User: The target is bacterial IacB: MAVDFVPPEVPKPYRAILLGAATNGWFEASDEERREKVLPRFRQMIDEWKGMGAKVLATLDDDLFMVGQPGAPDFTWYLIFEIPSLEALAAMIQCLRKTVDGVRLDRYIRIEARLGRPFFLLESH
The starting nanobody is: QVQLVETGGGLVQPGGSLRLSCTASGFQYIPGDMTWYRQAPGKQRELVAVIFIRSGSINYTDSVRGRFTISRDNTKNMVYLQMNSLKPEDTAVYYCNVRYRFSWGQGTQVTVSS

Modelled complex:
């Protein structure tokens, strides 16, 4: 017997915000390791994300000023993407665990992702 | 660019104490994880302590845990390292830093000897 209920469709493309922080591993690394290995791998990973269909919408490095009550977690940089699918987001996050030329990014950075739609008040009529 | 100035170093006997200060200079407040590093002669610069910006969580390298205390005063834009029970192996130039910046100040020399 077929089920009549059809769940609501979630419109594509999706919007994701990636919230980033440094780990102890980042601070323990040498200047050479950070500059010559970690940052180049990070840039390479972003290029891989673009190859998966992620489109950079905005970036923020929150190093100028902060208002409001500080709270956890300790995120200090933010990337906003348009992404083509949930599978793409999962693949993007798995890149942190991939070892390339001896570098595995999740030893140096931590990323949380939030998946959603454009903000209803400003981007939908 | 943030300029960081370390002060408070000196010559001290084993078992002594020193308090290091780090001042961020320039016209902007930079909220970020604050760190102390040290570099002994002939060695690579190593992490001593980090205090994370929002949580205030602190991590120390094992060799200083229980002897050193990192703290910050956001109203004065200052970071401190209280060093107690100093040992000869703590002899180094000490540097403070912010987030993932690669620029280093001149540091402050700490010498622990009889």
């Amino acid at each position: 017997m077929a089920v009549d209920f059809v769940p609501p469709e979630v419109p594509k493309p999706y919007r994701a915000i990636l919230l980033g922080a440094a780990t102890n591993g980042w601070f323990e690394a040498s200047d050479e390791e950070r500059r010559e290995k970690v940052l180049p791998r990070f840039r390479q990973m972003i290029d891989e994300w673009k190859g998966m269909g992620a489109k950079v919408l905005a970036t923020l490095d929150d190093d100028l000023f902060m208002v409001g009550q500080p709270g956890a977690p300790d995120f200090t940089w933010y990337l906003i993407f348009e992404i083509p699918s949930l599978e793409a987001l999962a693949a993007m996050i798995q890149c942190l665990r991939k070892t390339v030329d001896g570098v595995r990014l999740d030893r140096y950075i931590r990323i949380e992702a939030r998946l959603g739609r454009p903000f209803f008040l400003l981007e939908s009529h | 660019q943030v300029q960081l100035v370390e002060t408070g170093g000196g010559l001290v006997q084993p078992g002594g104490s020193l308090r290091l200060s780090c001042t961020a200079s320039g016209f902007q407040y930079i909220p970020g994880d604050m760190t102390w590093y040290r570099q002994a002669p002939g060695k690579q610069r190593e992490l001593v302590a980090v205090i994370f910006i929002r949580s205030g969580s602190i991590n120390y390298t094992d060799s200083v845990r229980g002897r050193f205390t990192i703290s910050r005063d956001n109203t004065k834009n200052m970071v401190y390292l209280q060093m107690n029970s100093l040992k000869p192996e703590d002899t180094a130039v000490y540097y403070c830093n912010v987030r993932y910046r690669f620029s280093w100040g001149q540091g402050t020399q700490v010498t622990v000897s009889s």
Where do they meet?

Reply: All structures and binding effects here are computed, not measured. Numbering runs sequentially along each chain, with no antibody scheme. The target offers a helical region, including Trp26, Phe27, Asp31 and Arg35, and an acidic patch formed by Asp61, Asp62, Asp63 and Asp74. The binder surrounds target Phe27 with Asp33, Thr35, Leu47, Val50 and Phe52, while its Arg54, Arg99 and Arg101 form salt bridges to the acidic patch. Each step is compared with the baseline, the best design so far.

User: Is binding diminished in the variant with proline 31 to alanine, arginine 54 to leucine and serine 55 to leucine?

Reply: Yes, predicted binding is greatly diminished, and no reliable pose emerges. In the baseline, CDR1's Pro31 rests against target Asp63, while in CDR2, Arg54 pairs with target Asp62 and Ser55 hydrogen-bonds to target Asp74. Leucine side chains can make neither polar interaction, a plausible cause, though the three swaps aren't separated. The baseline stays.

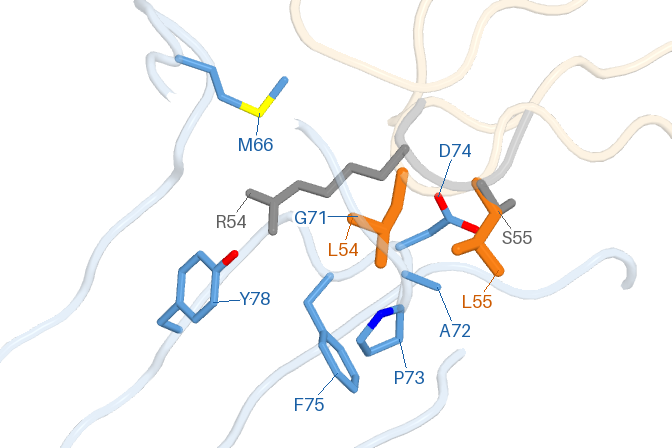
Arginine 54 to leucine and serine 55 to leucine are laid onto the earlier pose, with old side chains gray, new ones orange, and target residues, including Met66 and Asp74, blue. Only one of the repeated predictions is pictured each time, with dashes for its possible hydrogen bonds; the text goes by what most predictions agree on, which may be fewer bonds.

User: Does phenylalanine 102 to leucine leave affinity intact?

Reply: Yes, predicted affinity is about the same. This CDR3 phenylalanine lies against target Arg34, Arg35 and Leu39. Leucine keeps both arginines, trades Leu39 for Trp26 and bonds to Arg35 through its backbone. Nearby, binder Tyr100 changes hydrogen-bond partners and Arg101 loses its salt bridge. The ring seems dispensable, but the swap isn't kept.

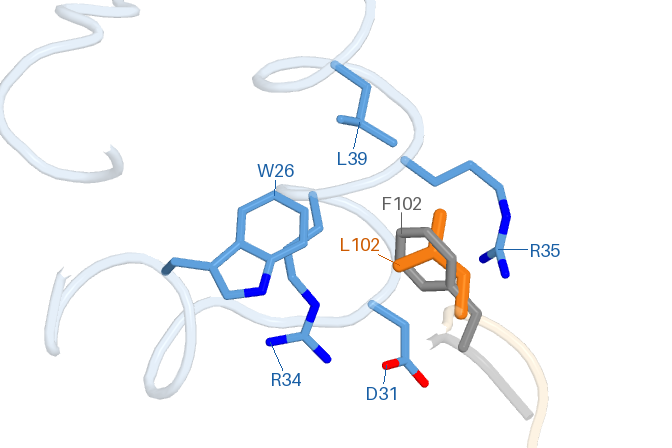
Phenylalanine 102 to leucine is shown with target Trp26, Arg34, Arg35 and Leu39.

User: So if I change proline 31 to asparagine, does binding go down?

Reply: No, predicted binding goes up. Proline contacts only target Asp63, whereas asparagine also reaches Leu64 and Phe65 and hydrogen-bonds to the Asp62 backbone. Its small amide probably anchors CDR1 to this target loop. Asn31 joins the baseline.

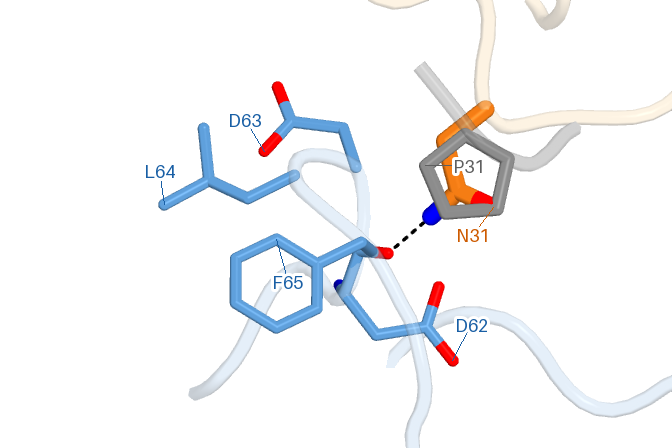
Proline 31 to asparagine is shown beside target Asp62, Asp63, Leu64 and Phe65.

User: Is binding diminished with threonine 35 to aspartate?

Reply: Yes, sharply in the prediction, which finds no convincing complex. Thr35, in CDR1, sits against target Phe27. Burying a negative charge beside that hydrophobic ring is probably costly, so threonine stays.

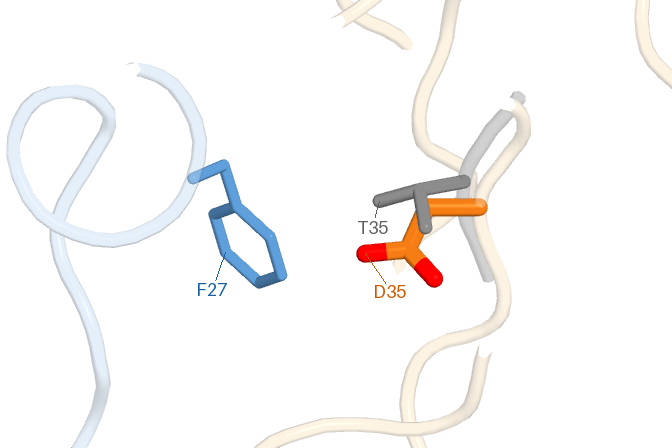
Threonine 35 to aspartate is shown next to target Phe27.

User: Do isoleucine 53 to phenylalanine, serine 55 to tyrosine and arginine 99 to tyrosine leave affinity intact?

Reply: No, expected affinity drops steeply, and the swaps are discarded. Binder Ile53 only grazes the target, but Ser55 bonds to target Asp74, and CDR3's Arg99 pairs with target Asp61 and Asp62. Three new rings may crowd the interface, though without a dependable pose or separate swaps, the cause stays open.

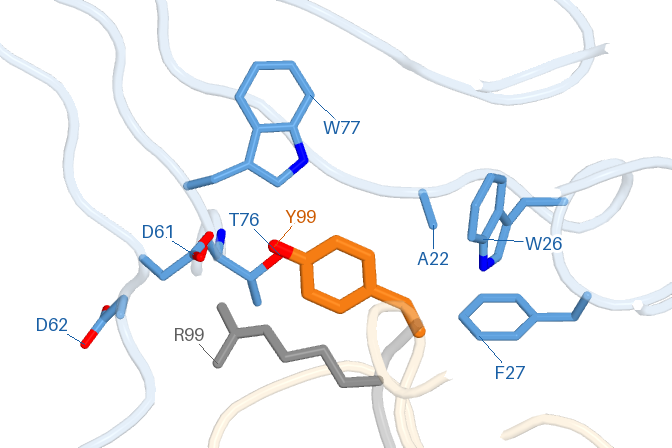
Arginine 99 to tyrosine is shown among target Trp26, Phe27, Asp61, Asp62 and Thr76.

User: If I introduce tyrosine 29 to glutamate, phenylalanine 52 to threonine and phenylalanine 102 to aspartate, does binding go down?

Reply: Yes, modelled binding drops. Binder position 29 is peripheral either way. Thr52 hydrogen-bonds to target Asp74 but gives up Phe27, and Asp102 exchanges broad packing for a salt bridge to target Arg35. Binder Trp104 also loses target Asp31. The new polar contacts apparently don't repay the lost packing, and the baseline stands.

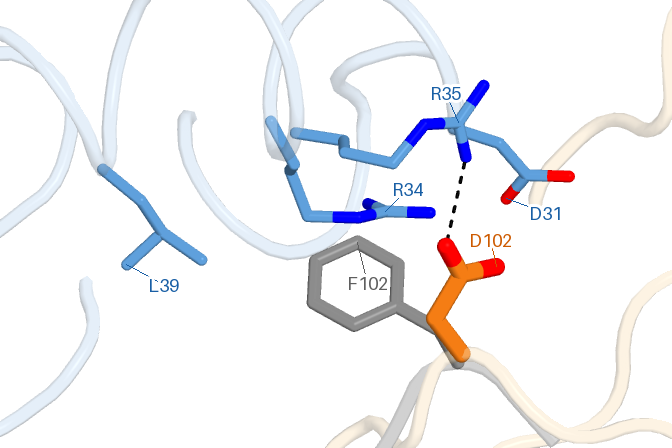
Phenylalanine 102 to aspartate is shown with target Asp31, Arg34, Arg35 and Leu39.

User: Is binding diminished in the threonine 35 to isoleucine variant?

Reply: Yes, computed binding is diminished, so Thr35 remains. Both side chains touch target Phe27. Elsewhere, binder Tyr100 moves its hydrogen bond from target Asp61 to Trp77, and binder Asn59 gains one to target Asn24. These contacts don't clearly explain the loss.

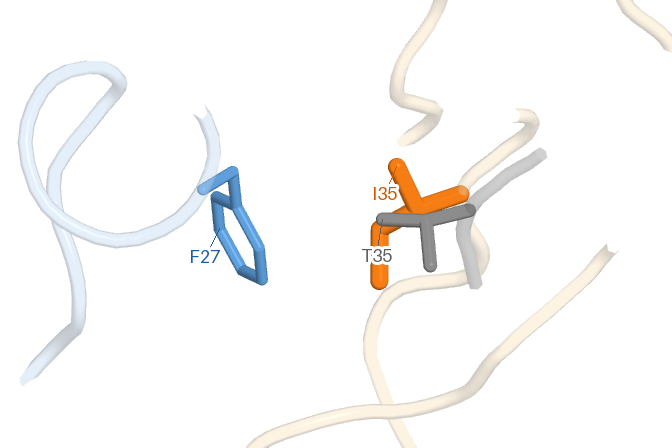
Threonine 35 to isoleucine is shown beside target Phe27.

User: Does serine 55 to valine leave affinity intact?

Reply: No, predicted affinity falls a long way, leaving no trustworthy pose. Serine holds target Asp74 with both its backbone and its hydroxyl. Valine removes the hydroxyl and adds nonpolar bulk, which likely disrupts that grip. Losing serine could also account for the earlier steps with Leu55 and Tyr55. Ser55 stays.

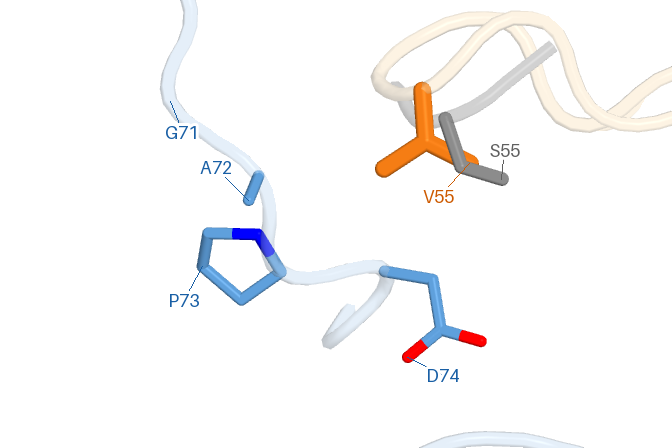
Serine 55 to valine is shown near target Gly71, Ala72, Pro73 and Asp74.

User: So with arginine 54 to valine and phenylalanine 102 to tyrosine, does binding go down?

Reply: Yes, it is predicted to drop. Val54 still touches target Pro70 and Asp74 but cannot form arginine's salt bridge to Asp62. Tyr102 leaves the target helix to bond with the Asp63 backbone, and binder Trp104 loses target Asp31. Either swap could be responsible, and neither is kept.

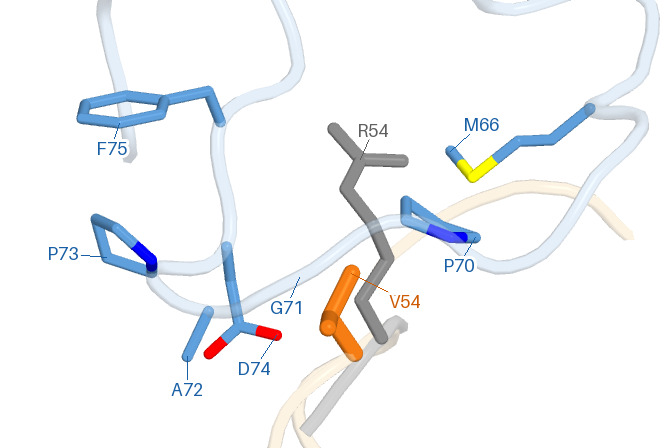
Arginine 54 to valine is shown with target Met66, Pro70, Gly71 and Asp74.

User: Is binding diminished with asparagine 31 to tyrosine?

Reply: Yes, modelled binding is weaker. Tyrosine spreads along the target loop from Asp62 to Met66, but bonds to the side chain of Asp62 instead of its backbone. Binder Arg99 loses its salt bridge to that aspartate, suggesting that the ring disturbs its neighbours. Asn31 remains.

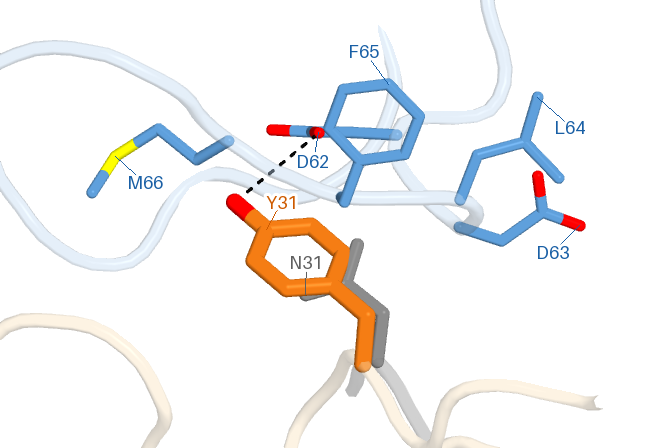
Asparagine 31 to tyrosine is shown along target Asp62 through Met66.

User: Does asparagine 31 to tryptophan leave affinity intact?

Reply: No, computed affinity drops, and the baseline holds. Tryptophan still covers target Asp63, Leu64 and Phe65 but lacks the bond to the Asp62 backbone. Of the residues modelled here, only asparagine shows that bond, which may explain its advantage.

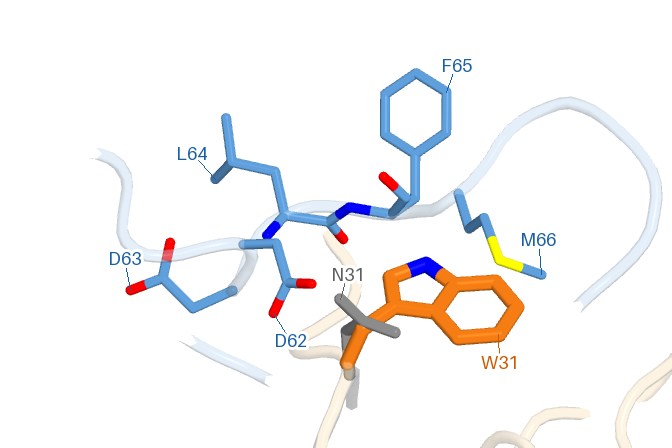
Asparagine 31 to tryptophan is shown along target Asp62 through Met66.

User: If I introduce phenylalanine 52 to lysine and isoleucine 53 to arginine, does binding go down?

Reply: No, predicted binding holds roughly steady. Lys52 gains a bond to the backbone of target Ala22 but loses Phe27. Arg53 reaches target Met66 and pairs with Asp62, while binder Arg99 loses its own pairing there. Gains and losses seem to cancel, and the baseline is unchanged.

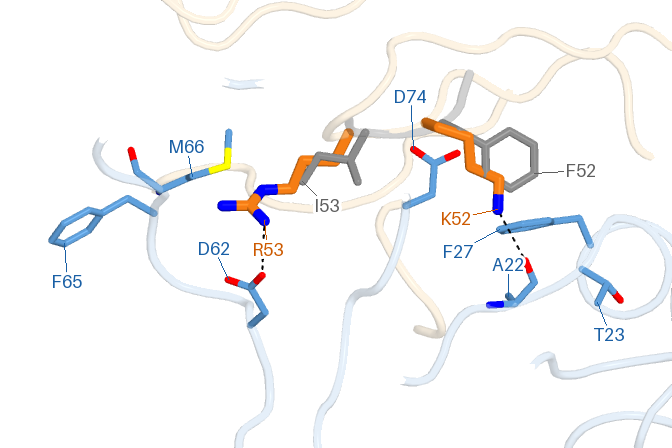
Phenylalanine 52 to lysine and isoleucine 53 to arginine are shown with target Ala22, Phe27, Asp62, Met66 and Asp74.

User: Is binding diminished with phenylalanine 52 to arginine and arginine 54 to lysine?

Reply: No, it is predicted to be enhanced. Arg52 preserves the packing against target Phe27 and Asp74 and adds hydrogen bonds to Asn24 and the Ala22 backbone. Lys54 retains the salt bridge to target Asp62 and gains a bond to Tyr78, though its backbone bond to Asp74 goes. Long side chains with positive tips seem suited to packing and bonding at once here. Both enter the baseline and share the credit.

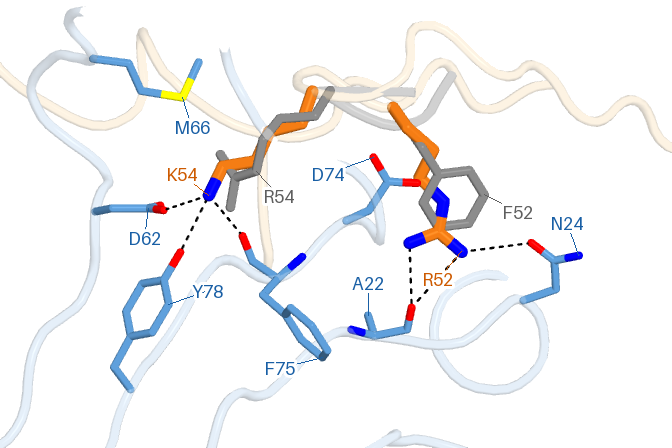
Phenylalanine 52 to arginine and arginine 54 to lysine are shown with target Ala22, Asn24, Asp62, Asp74 and Tyr78.

User: Do threonine 35 to serine and arginine 52 to valine leave affinity intact?

Reply: No, expected affinity drops heavily, and the binder has no well-defined placement. Both original residues touch target Phe27, and Arg52 also bonds to target Ala22 and Asn24. Shortening both probably loosens the packing and removes those bonds. Neither swap is adopted.

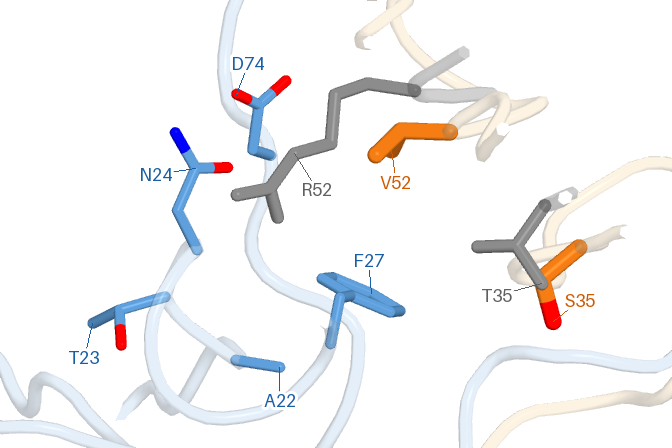
Threonine 35 to serine and arginine 52 to valine are shown near target Ala22, Asn24, Phe27 and Asp74.

User: So with asparagine 59 to histidine, arginine 99 to leucine and tyrosine 100 to tryptophan, does binding go down?

Reply: No, modelled binding goes up. In CDR2, Asn59 only brushes target Asn24, whereas histidine hydrogen-bonds to both Asn24 and Glu28. Leu99 gives up the salt bridges to target Asp61 and Asp62 and settles against hydrophobic Ala22, Trp26 and Phe27. Trp100 keeps tyrosine's contacts with target Trp26, Trp77 and Asp61. The added packing and bonds apparently outweigh the lost charge pairs, though no swap is isolated. All three are carried forward.

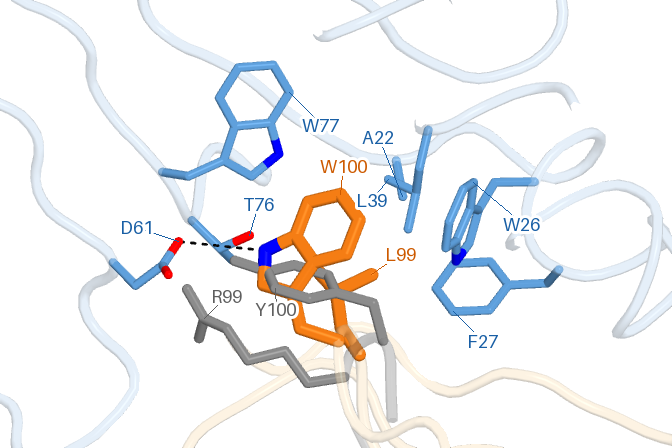
Arginine 99 to leucine and tyrosine 100 to tryptophan are shown with target Ala22, Trp26, Phe27, Asp61 and Trp77.

User: Is binding diminished with leucine 99 to phenylalanine?

Reply: Yes, predicted binding is diminished. The ring loses leucine's packing against target Ala22, Trp26 and Phe27, and merely skims Phe27 and Thr76. Shape seems to matter as well as hydrophobicity, and Leu99 stays.

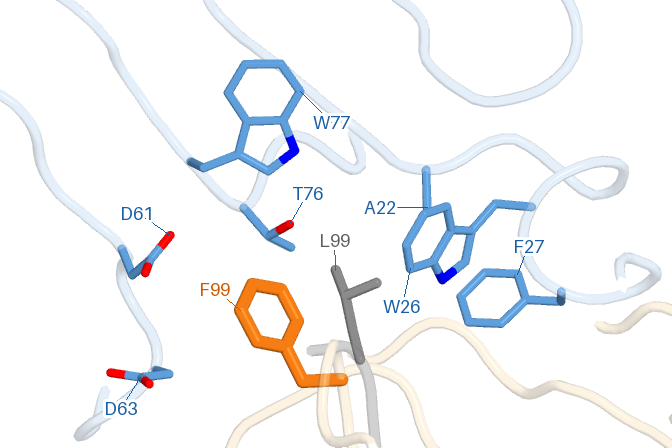
Leucine 99 to phenylalanine is shown among target Ala22, Trp26, Phe27 and Thr76.

User: Which design is best overall?

Reply: The one carrying Asn31, Arg52, Lys54, His59, Leu99 and Trp100, which is predicted to bind far better than the start.
Its sequence is: QVQLVETGGGLVQPGGSLRLSCTASGFQYINGDMTWYRQAPGKQRELVAVIRIKSGSIHYTDSVRGRFTISRDNTKNMVYLQMNSLKPEDTAVYYCNVLWRFSWGQGTQVTVSS

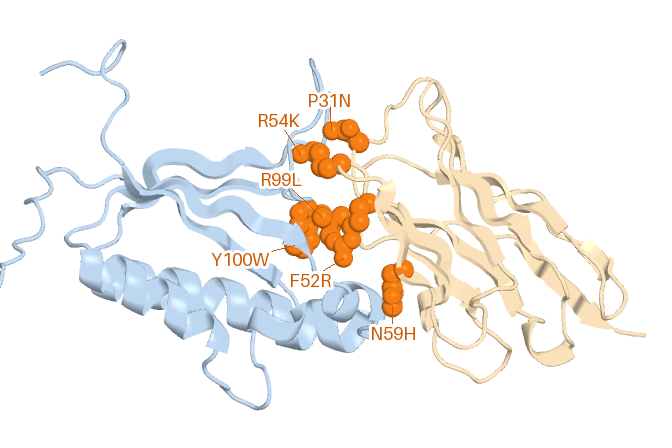
The whole final complex shows the target in pale blue and the binder in pale orange, with side chains that differ from the start as orange spheres.

User: What does this target want from a binder?

Reply: The predictions favor close packing around target Trp26 and Phe27. On the binder, that means threonine at 35, leucine at 99, an aromatic at 100, and phenylalanine or leucine at 102. Arginine at 52 both packs and hydrogen-bonds, and histidine at 59 adds bonds nearby, though their benefits appear only in combined swaps.

Along the target's acidic loops, they favor well-placed polar groups: asparagine at 31 for the Asp62 backbone, a positive side chain at 54 for its carboxylate, and serine at 55 for Asp74.

They disfavor aspartate or isoleucine at 35, large rings at 31, phenylalanine at 99, bulkier replacements for Ser55, and combinations that shorten residue 52, remove the charge at 54 or sacrifice the packing at 102.